# Stepwise changes to an antibody Fv against HypA

An arginine at the end of a strand stands out in this site on the hydrogenase maturation nickel metallochaperone HypA. In the starting model, both antibody chains reach it with acidic side chains. All structures and binding effects described here are computational predictions, with no experimental measurement behind them.

Target sequence: MDRDEPDMNTALMVDGNAVAGQLEQIFGRDMTMTIARCAGCARDAQLGALMAFIRGPGVVLRCPACQNAIARIVETPSAIYLEARGAAYLRMAPQG

Starting Fv: VH: QVQLVQSGAEVKKPGASVKVSCKAFGYTFTYFYIHWVRQAPGQGLEWVGWINPYSGNTNYAQKFQGRVTMTRDTSISTAYMELSRLRSDDTAVYYCARDMDSAGALDIWGQGTMVTVSS VL: DIQMTQSPSSVSASVGDRVTIACRASESDLGLVNWYQQRPGKAPQLLIYANEALESGVPSRFSGSGSGTDFTLTINSLQPEDFATYYCQQEYDGTYTFGGGTKLEIK

Backbone model:
């Protein structure tokens, strides 16, 4: 029962593709191929390949190598908050 | 049920050390940071630091640098806080708490461990 | 250093009253503040996160608001179980800071 049943008080760990829609809502484009450089370990990963921890209206995207929090997304009734201080930079193609 | 269960109350003399444990139940221990927060009698909450249980990395409040060590044992889903060179103003309830990560909020708290430092 | 100043330090109120508790950050940063309730002899419990979002199981009479440096917690129809101490908290660059607390007492 508890092994296969989701617990609303635990994080769901998936990859960053699970939040592609939220990222597209924020950025106006598909962001899953965008490269993030982890500020914690300096490794590069696509946003779609990050570890996504989902709890209620919140998501944390973590570096798969060191689990440093690269980005945090919180959606409230009045706003969407994105924090990306854990990314040294994001690298994305110019919009055509 | 998601919960954090802490070790029992401690009585120590000045100059000693104390090590408090915090065992996690009902969730994947390595997915959430564990914080330690203390509360002296009749006082407010004071952040001590956090540990990332996956990596073992820590961050301590400046006040506690050099006196606190946070560790964990992932095989038993347990975090530890050790405070050395105790003095009377370290008398407090010490809580462990889980960080929900997304908003920097502490969503699950242990029951607290009373540490009393007296001569 | 980020400081969180709560006011008032205590308030006395009756069941059914509306109570507002303020929290001021010393600097404008991310603008995200979390609120905790601590009943006597108990551990704190998360009440509101990210300024305004209610934690699971928290009654709708609780609300949070604010931006910049000024944040508030409001209880719209005070119940007997709401007599507790309330703390605001902010995270900045991996460092966590609590306000000094507001004790809400029954009149």
């Amino acid at each position: 029962m508890d092994r296969d049943e989701p617990d609303m008080n635990t994080a769901l760990m998936v990859d960053g593709n699970a939040v592609a829609g939220q990222l597209e809502q924020i950025f106006g484009r598909d962001m899953t191929m965008t490269i993030a450089r982890c500020a914690g370990c300096a490794r590069d990963a696509q946003l779609g390949a990050l570890m996504a921890f989902i709890r209620g209206p919140g998501v944390v995207l973590r570096c798969p190598a060191c689990q440093n929090a690269i980005a945090r997304i919180v959606e409230t009734p009045s706003a969407i908050y994105l924090e990306a201080r854990g990314a040294a930079y994001l690298r994305m193609a110019p919009q055509g | 049920q998601v919960q954090l269960v802490q070790s029992g109350a401690e009585v120590k003399k000045p100059g000693a050390s104390v090590k408090v444990s915090c065992k996690a139940f009902g969730y994947t221990f390595t997915y959430f940071y564990i914080h330690w927060v203390r509360q002296a009698p009749g006082q407010g909450l004071e952040w001590v630091g956090w540990i990332n249980p996956y990596s073992g990395n820590t961050n301590y409040a400046q006040k506690f640098q050099g006196r606190v060590t946070m560790t964990r044992d992932t095989s038993i889903s347990t975090a530890y806080m050790e405070l050395s060179r105790l003095r009377s103003d370290d008398t407090a309830v010490y809580y462990c708490a889980r960080d929900m990560d997304s908003a920097g909020a502490l969503d699950i708290w242990g029951q607290g461990t009373m540490v009393t430092v007296s001569s | 250093d980020i400081q969180m100043t709560q006011s008032p330090s205590s308030v006395s109120a009756s069941v059914g009253d509306r109570v507002t508790i303020a929290c001021r950050a010393s600097e404008s940063d991310l603008g995200l503040v979390n609120w905790y309730q601590q009943r006597p002899g108990k551990a704190p419990q998360l009440l509101i996160y990210a300024n305004e979002a209610l934690e699971s199981g928290v009654p709708s009479r609780f609300s949070g608001s604010g931006s910049g440096t000024d944040f508030t917690l409001t209880i719209n129809s005070l119940q007997p179980e709401d007599f507790a101490t309330y703390y605001c908290q902010q995270e900045y660059d991996g460092t966590y800071t609590f306000g000094g607390g507001t004790k809400l007492e029954i009149k």

Residues are numbered sequentially along each chain, not by an antibody convention. Each step is compared with the parent sequence, meaning the best design up to that point.

## CDR-H3 and the target's arginines

Step 1 makes the change heavy-chain M100D, which the prediction places about level with the parent sequence. The methionine rests against target R55, whereas the aspartate hardly reaches it. An opposite charge nearby seems insufficient on its own, and the change is not kept.

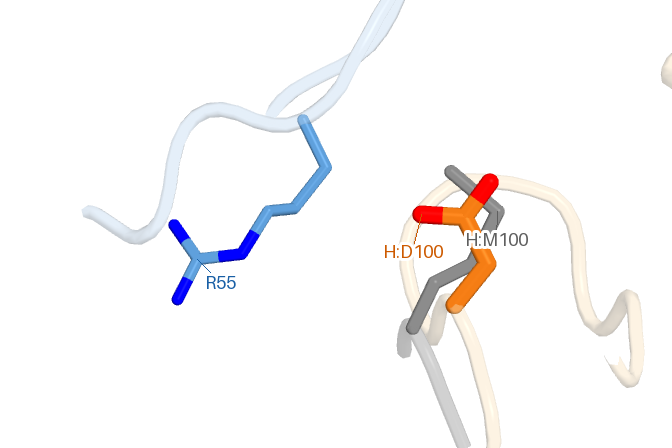
Heavy-chain M100D beside target R55, with the old side chain in gray, the new one in orange and the target in blue. Only one of the repeated predictions is pictured each time, with dashes for its possible hydrogen bonds; the text counts only contacts that most of the models share.

In step 2, when heavy-chain M100D and D101E are introduced with light-chain A53I, predicted binding improves. Heavy-chain D100 now forms a salt bridge with target R55. Heavy-chain E101 keeps the salt bridge to target R62 and the backbone hydrogen bond to target R72, but gives up packing against target V60. In CDR-L2, the isoleucine covers target P57 and T76, where alanine only grazed T76. Charge pairing and nonpolar burial may both contribute, and all three changes are carried forward.

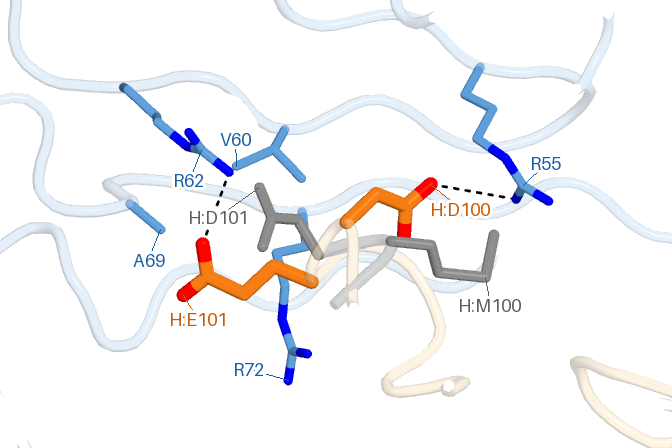
Heavy-chain M100D and D101E among target R55, V60, R62, A69 and R72.

## The heavy-chain loops near target R62 and Q67

Following heavy-chain S55F in step 3, the Fv is expected to bind less tightly. The CDR-H2 serine only brushes target C66, while the phenylalanine lies against target Q67. The binding pose shifts, and heavy-chain Y31 loses its contacts with target M13, F53 and R62. The ring may be too bulky to fit without moving the Fv, and serine stays.

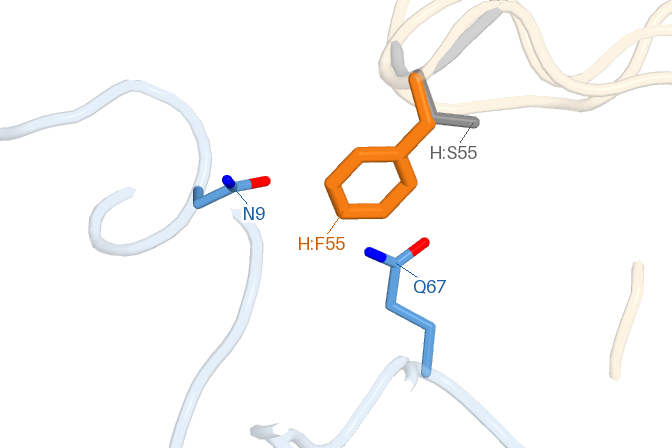
Heavy-chain S55F near target N9 and Q67, with the old binder laid onto the new pose.

Heavy-chain E101P, in step 4, seems unfavorable to modelled binding. Proline touches target V60, but it has no charge to pair with target R62 and no backbone NH to donate. The salt bridge and the hydrogen bond to target R72 both disappear, which plausibly explains the accompanying shift in pose. Glutamate is retained.

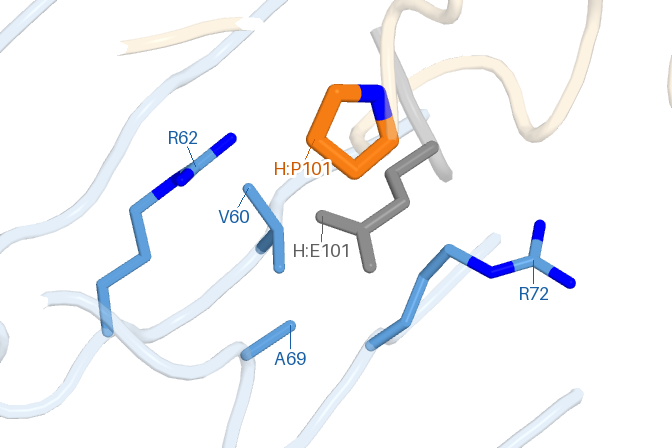
Heavy-chain E101P with target V60, R62, A69 and R72.

## CDR-L3, CDR-L1 and the middle of CDR-H3

In step 5, computation places light-chain G94Y above the parent sequence. The CDR-L3 glycine has no lasting target contact, whereas the tyrosine lies against target R85, a common pairing of an aromatic ring with arginine. Light-chain E91 also regains a salt bridge to R85 that was lost in step 2, although it again sits near the like charge of target E83. The change is kept.

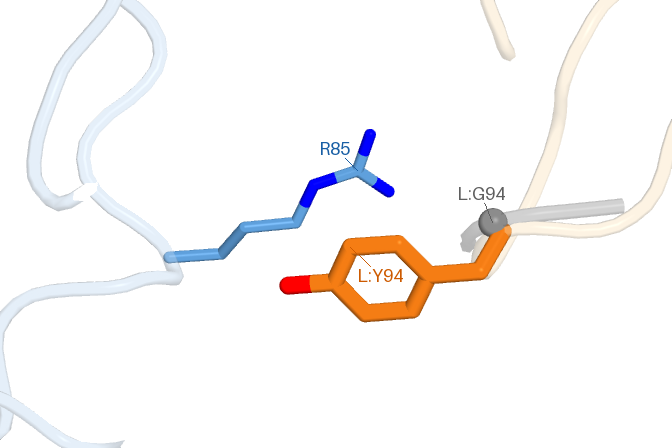
Light-chain G94Y beside target R85.

When heavy-chain S102A is introduced in step 6, predicted binding improves. Serine touches target V59 and hydrogen-bonds to the backbone of target F53. Alanine gives up that bond and nestles against target I54, R55 and V59. This patch appears to suit a small nonpolar group better than a hydroxyl, and alanine joins the parent sequence.

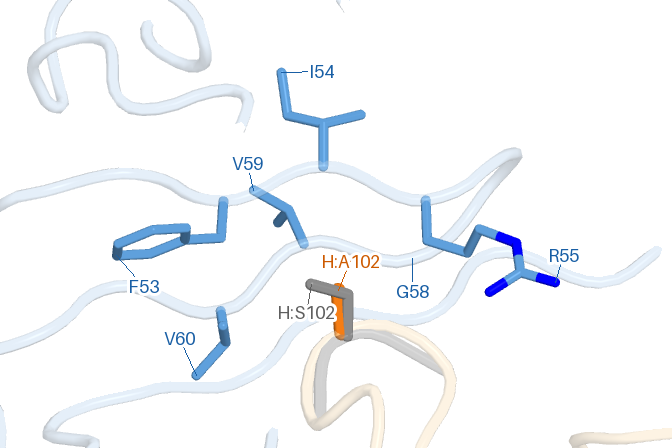
Heavy-chain S102A among target F53, I54, R55, G58, V59 and V60.

Following heavy-chain D99L and light-chain L30S in step 7, the Fv is predicted to bind more tightly. Neither residue at heavy-chain position 99 holds a target contact, and the CDR-L1 serine drops the leucine's contact with target E83. Heavy-chain A102 gains a backbone hydrogen bond to target R72, so CDR-H3 may settle differently, but the changed residues' own contacts do not explain the gain. Both changes are carried forward.

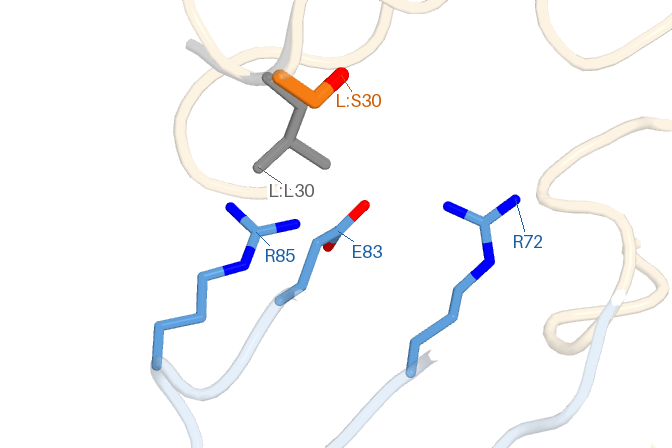
Light-chain L30S near target R72, E83 and R85.

Light-chain Y92H, in step 8, seems inconsequential for computed binding. Neither side chain at this CDR-L3 position steadily engages the target, and tyrosine remains.

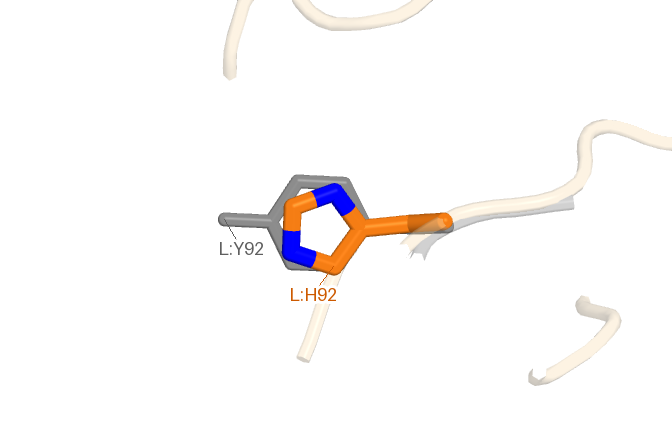
Light-chain Y92H, with no target residue close enough to be drawn.

Step 9 pairs heavy-chain Y27V with light-chain L32D, and the prediction falls below the parent sequence. The CDR-H1 position has no stable contact before or after. In CDR-L1, the leucine's packing against target Y81 is traded for a salt bridge to target R72, which also puts the aspartate near target E83. Repulsion and lost packing may outweigh the new ion pair, although the two changes are not separated. Neither is kept.

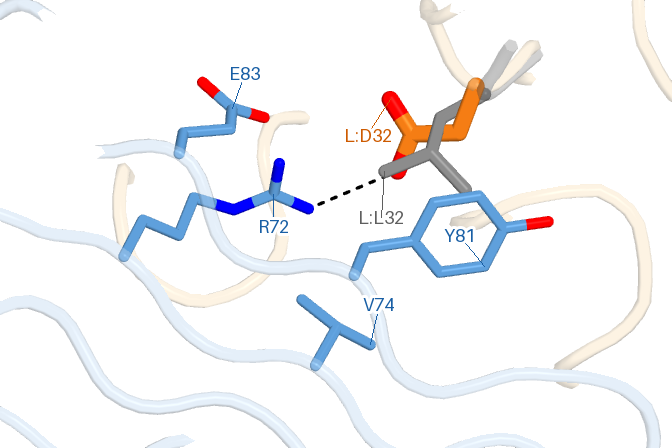
Light-chain L32D among target R72, V74, Y81 and E83.

## CDR-L2 together with the heavy-chain loops

When step 10 introduces heavy-chain A102S with light-chain S30L and I53A, all returns to starting residues, predicted binding declines sharply. The serine touches target V60 in place of R55, and light-chain position 30 stays out of steady contact. The light-chain alanine keeps target P57 but loses T76, while light-chain N51 and E52 lose hydrogen bonds to target Y81 and T76, respectively. A less firmly seated CDR-L2 may add to the cost of undoing step 6. The parent sequence stands.

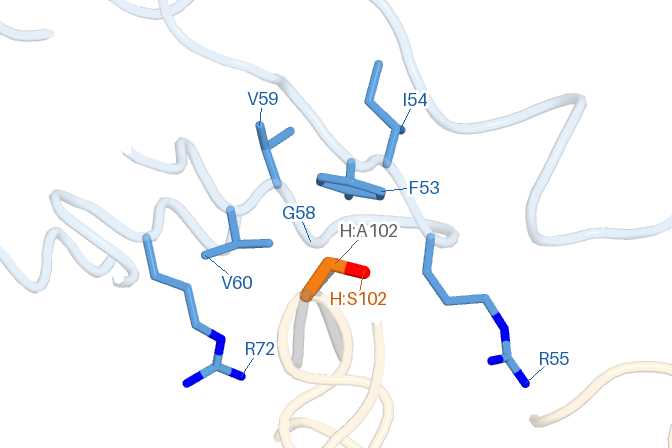
Heavy-chain A102S with target I54, R55, V59, V60 and R72.

Following heavy-chain F32Y with light-chain S30L and N51H in step 11, the Fv is expected to bind about as tightly as the parent sequence. The first two positions make no persistent contact in either form. The histidine replaces a hydrogen bond to target Y81 with packing against it, perhaps an even exchange. The set is not adopted, but it suggests that light-chain S30L is not the main cause of the decline in step 10.

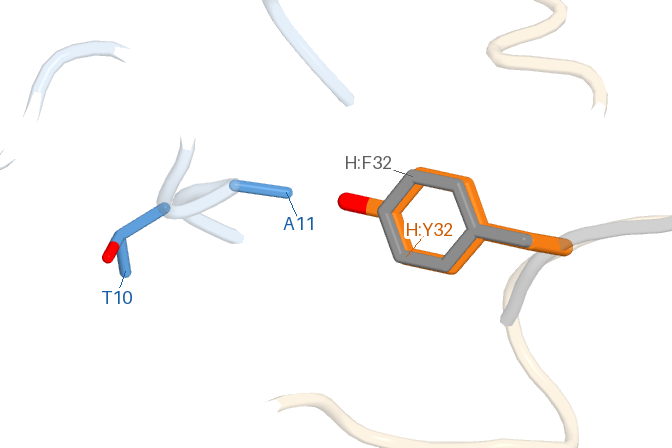
Heavy-chain F32Y near target T10 and A11.

In step 12, heavy-chain E101Y and A102P with light-chain E52L seem strongly unfavorable to modelled binding. The tyrosine adds packing against target A69 and R72, and the proline adds target F53, G58 and V60. However, the salt bridge to target R62 is gone, the leucine cannot replace the glutamate's hydrogen bonds to target T76 and S78, and the pose moves. Broader packing apparently fails to repay these polar losses, and the changes are discarded.

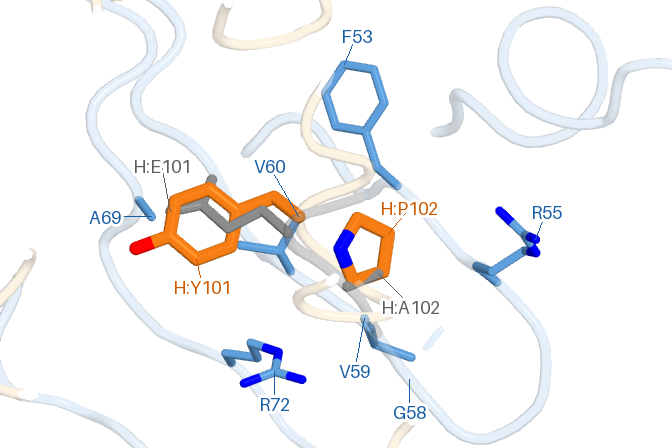
Heavy-chain E101Y and A102P among target F53, R55, G58, V59, V60, A69 and R72.

## Contacts with the target's loops

In step 13, computation places heavy-chain Y54F roughly level with the parent sequence. Either ring at this CDR-H2 position lies against target C66 and Q67, so the hydroxyl appears dispensable. Tyrosine stays.

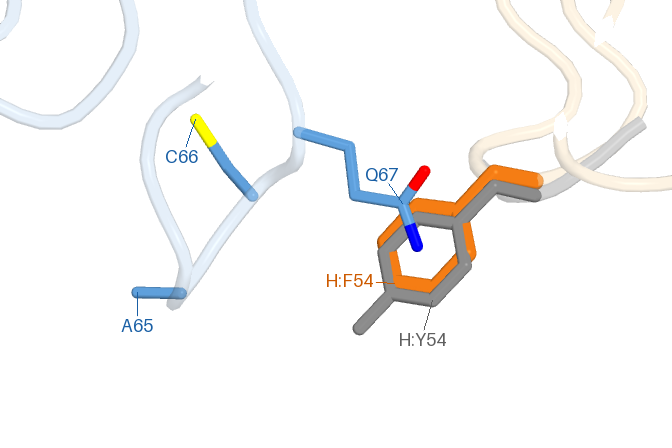
Heavy-chain Y54F beside target A65, C66 and Q67.

When light-chain S30G and Y49R are introduced in step 14, predicted binding declines. Light-chain position 30 remains without a steady contact. The framework tyrosine rests on target P57, whereas the arginine loses that contact and brings positive charge near target R55. Heavy-chain A102 and A103 also lose contacts with target I54, R55 and R72. Repulsion is a likely contributor, and neither change is kept.

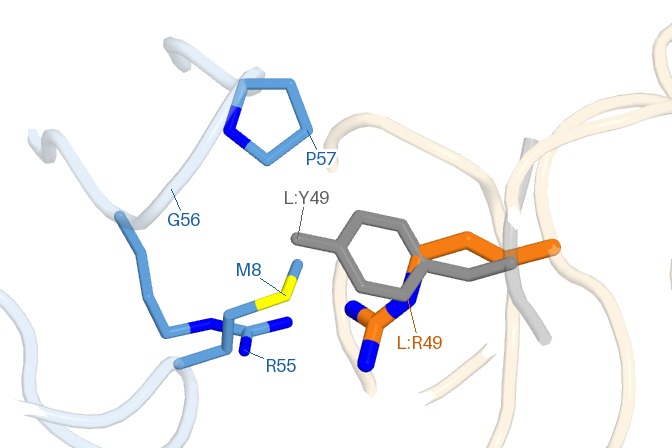
Light-chain Y49R near target M8, R55, G56 and P57.

Following heavy-chain Y27F and G104S with light-chain E52R in step 15, the Fv is predicted to bind far less tightly. In the parent sequence, heavy-chain Y27 has no lasting contact, heavy-chain G104 skims target R72, and light-chain E52 hydrogen-bonds to target T76 and S78. The variant cannot be placed reliably on the target, so its contacts are unknown. Charge reversal in CDR-L2 or crowding in CDR-H3 could be responsible, and the set is dropped.

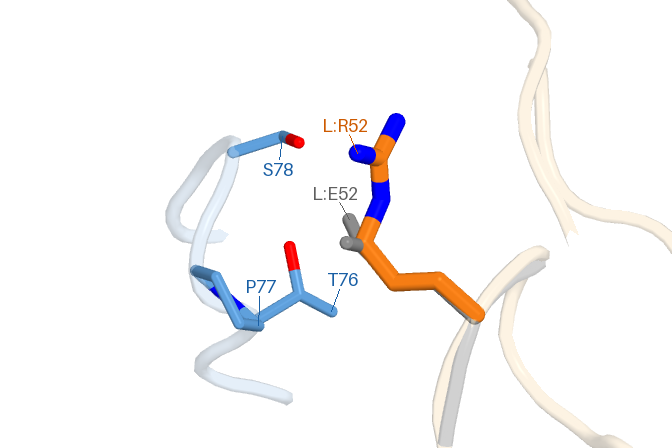
Light-chain E52R near target T76, P77 and S78, with the variant laid onto the earlier design's pose.

## The whole interface

The best design is the one reached in step 7, and its predicted binding is far better than that of the starting Fv. It carries heavy-chain D99L, M100D, D101E and S102A with light-chain L30S, A53I and G94Y, and its interface is modelled with confidence.

Final Fv: VH: QVQLVQSGAEVKKPGASVKVSCKAFGYTFTYFYIHWVRQAPGQGLEWVGWINPYSGNTNYAQKFQGRVTMTRDTSISTAYMELSRLRSDDTAVYYCARLDEAAGALDIWGQGTMVTVSS VL: DIQMTQSPSSVSASVGDRVTIACRASESDSGLVNWYQQRPGKAPQLLIYANEILESGVPSRFSGSGSGTDFTLTINSLQPEDFATYYCQQEYDYTYTFGGGTKLEIK

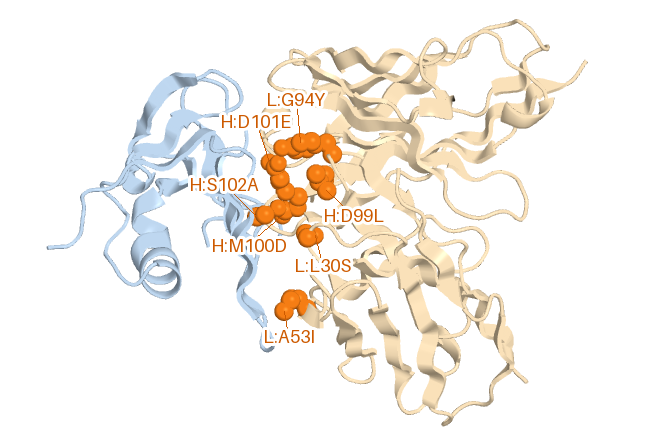
The whole final complex, with the target in pale blue, the binder in pale orange and the side chains that differ from the start as orange spheres.

The predictions favor acidic side chains facing the target's arginines. Heavy-chain D100 and D107 and light-chain E55 pair with target R55, heavy-chain E101 with target R62, and light-chain E91 with target R85. The backbone of heavy-chain residues 101 to 103 hydrogen-bonds to target R72, and a small nonpolar alanine is preferred over serine at the middle position.

Around this core, the favored design has aromatic or aliphatic side chains: light-chain Y94 on target R85, light-chain Y49 and I53 on target P57, light-chain L32 on target Y81, and heavy-chain Y31 on target F53. Light-chain E52 supplies hydrogen bonds to target T76 and S78, and either tyrosine or phenylalanine serves at heavy-chain position 54.

The predictions disfavor proline at heavy-chain position 101 and a bulky ring at heavy-chain position 55. With less certainty, because the changes come in groups, they also disfavor added positive charge near target R55, an acid at light-chain position 32 near target E83, and trading the polar contacts of heavy-chain E101 or light-chain E52 for nonpolar bulk.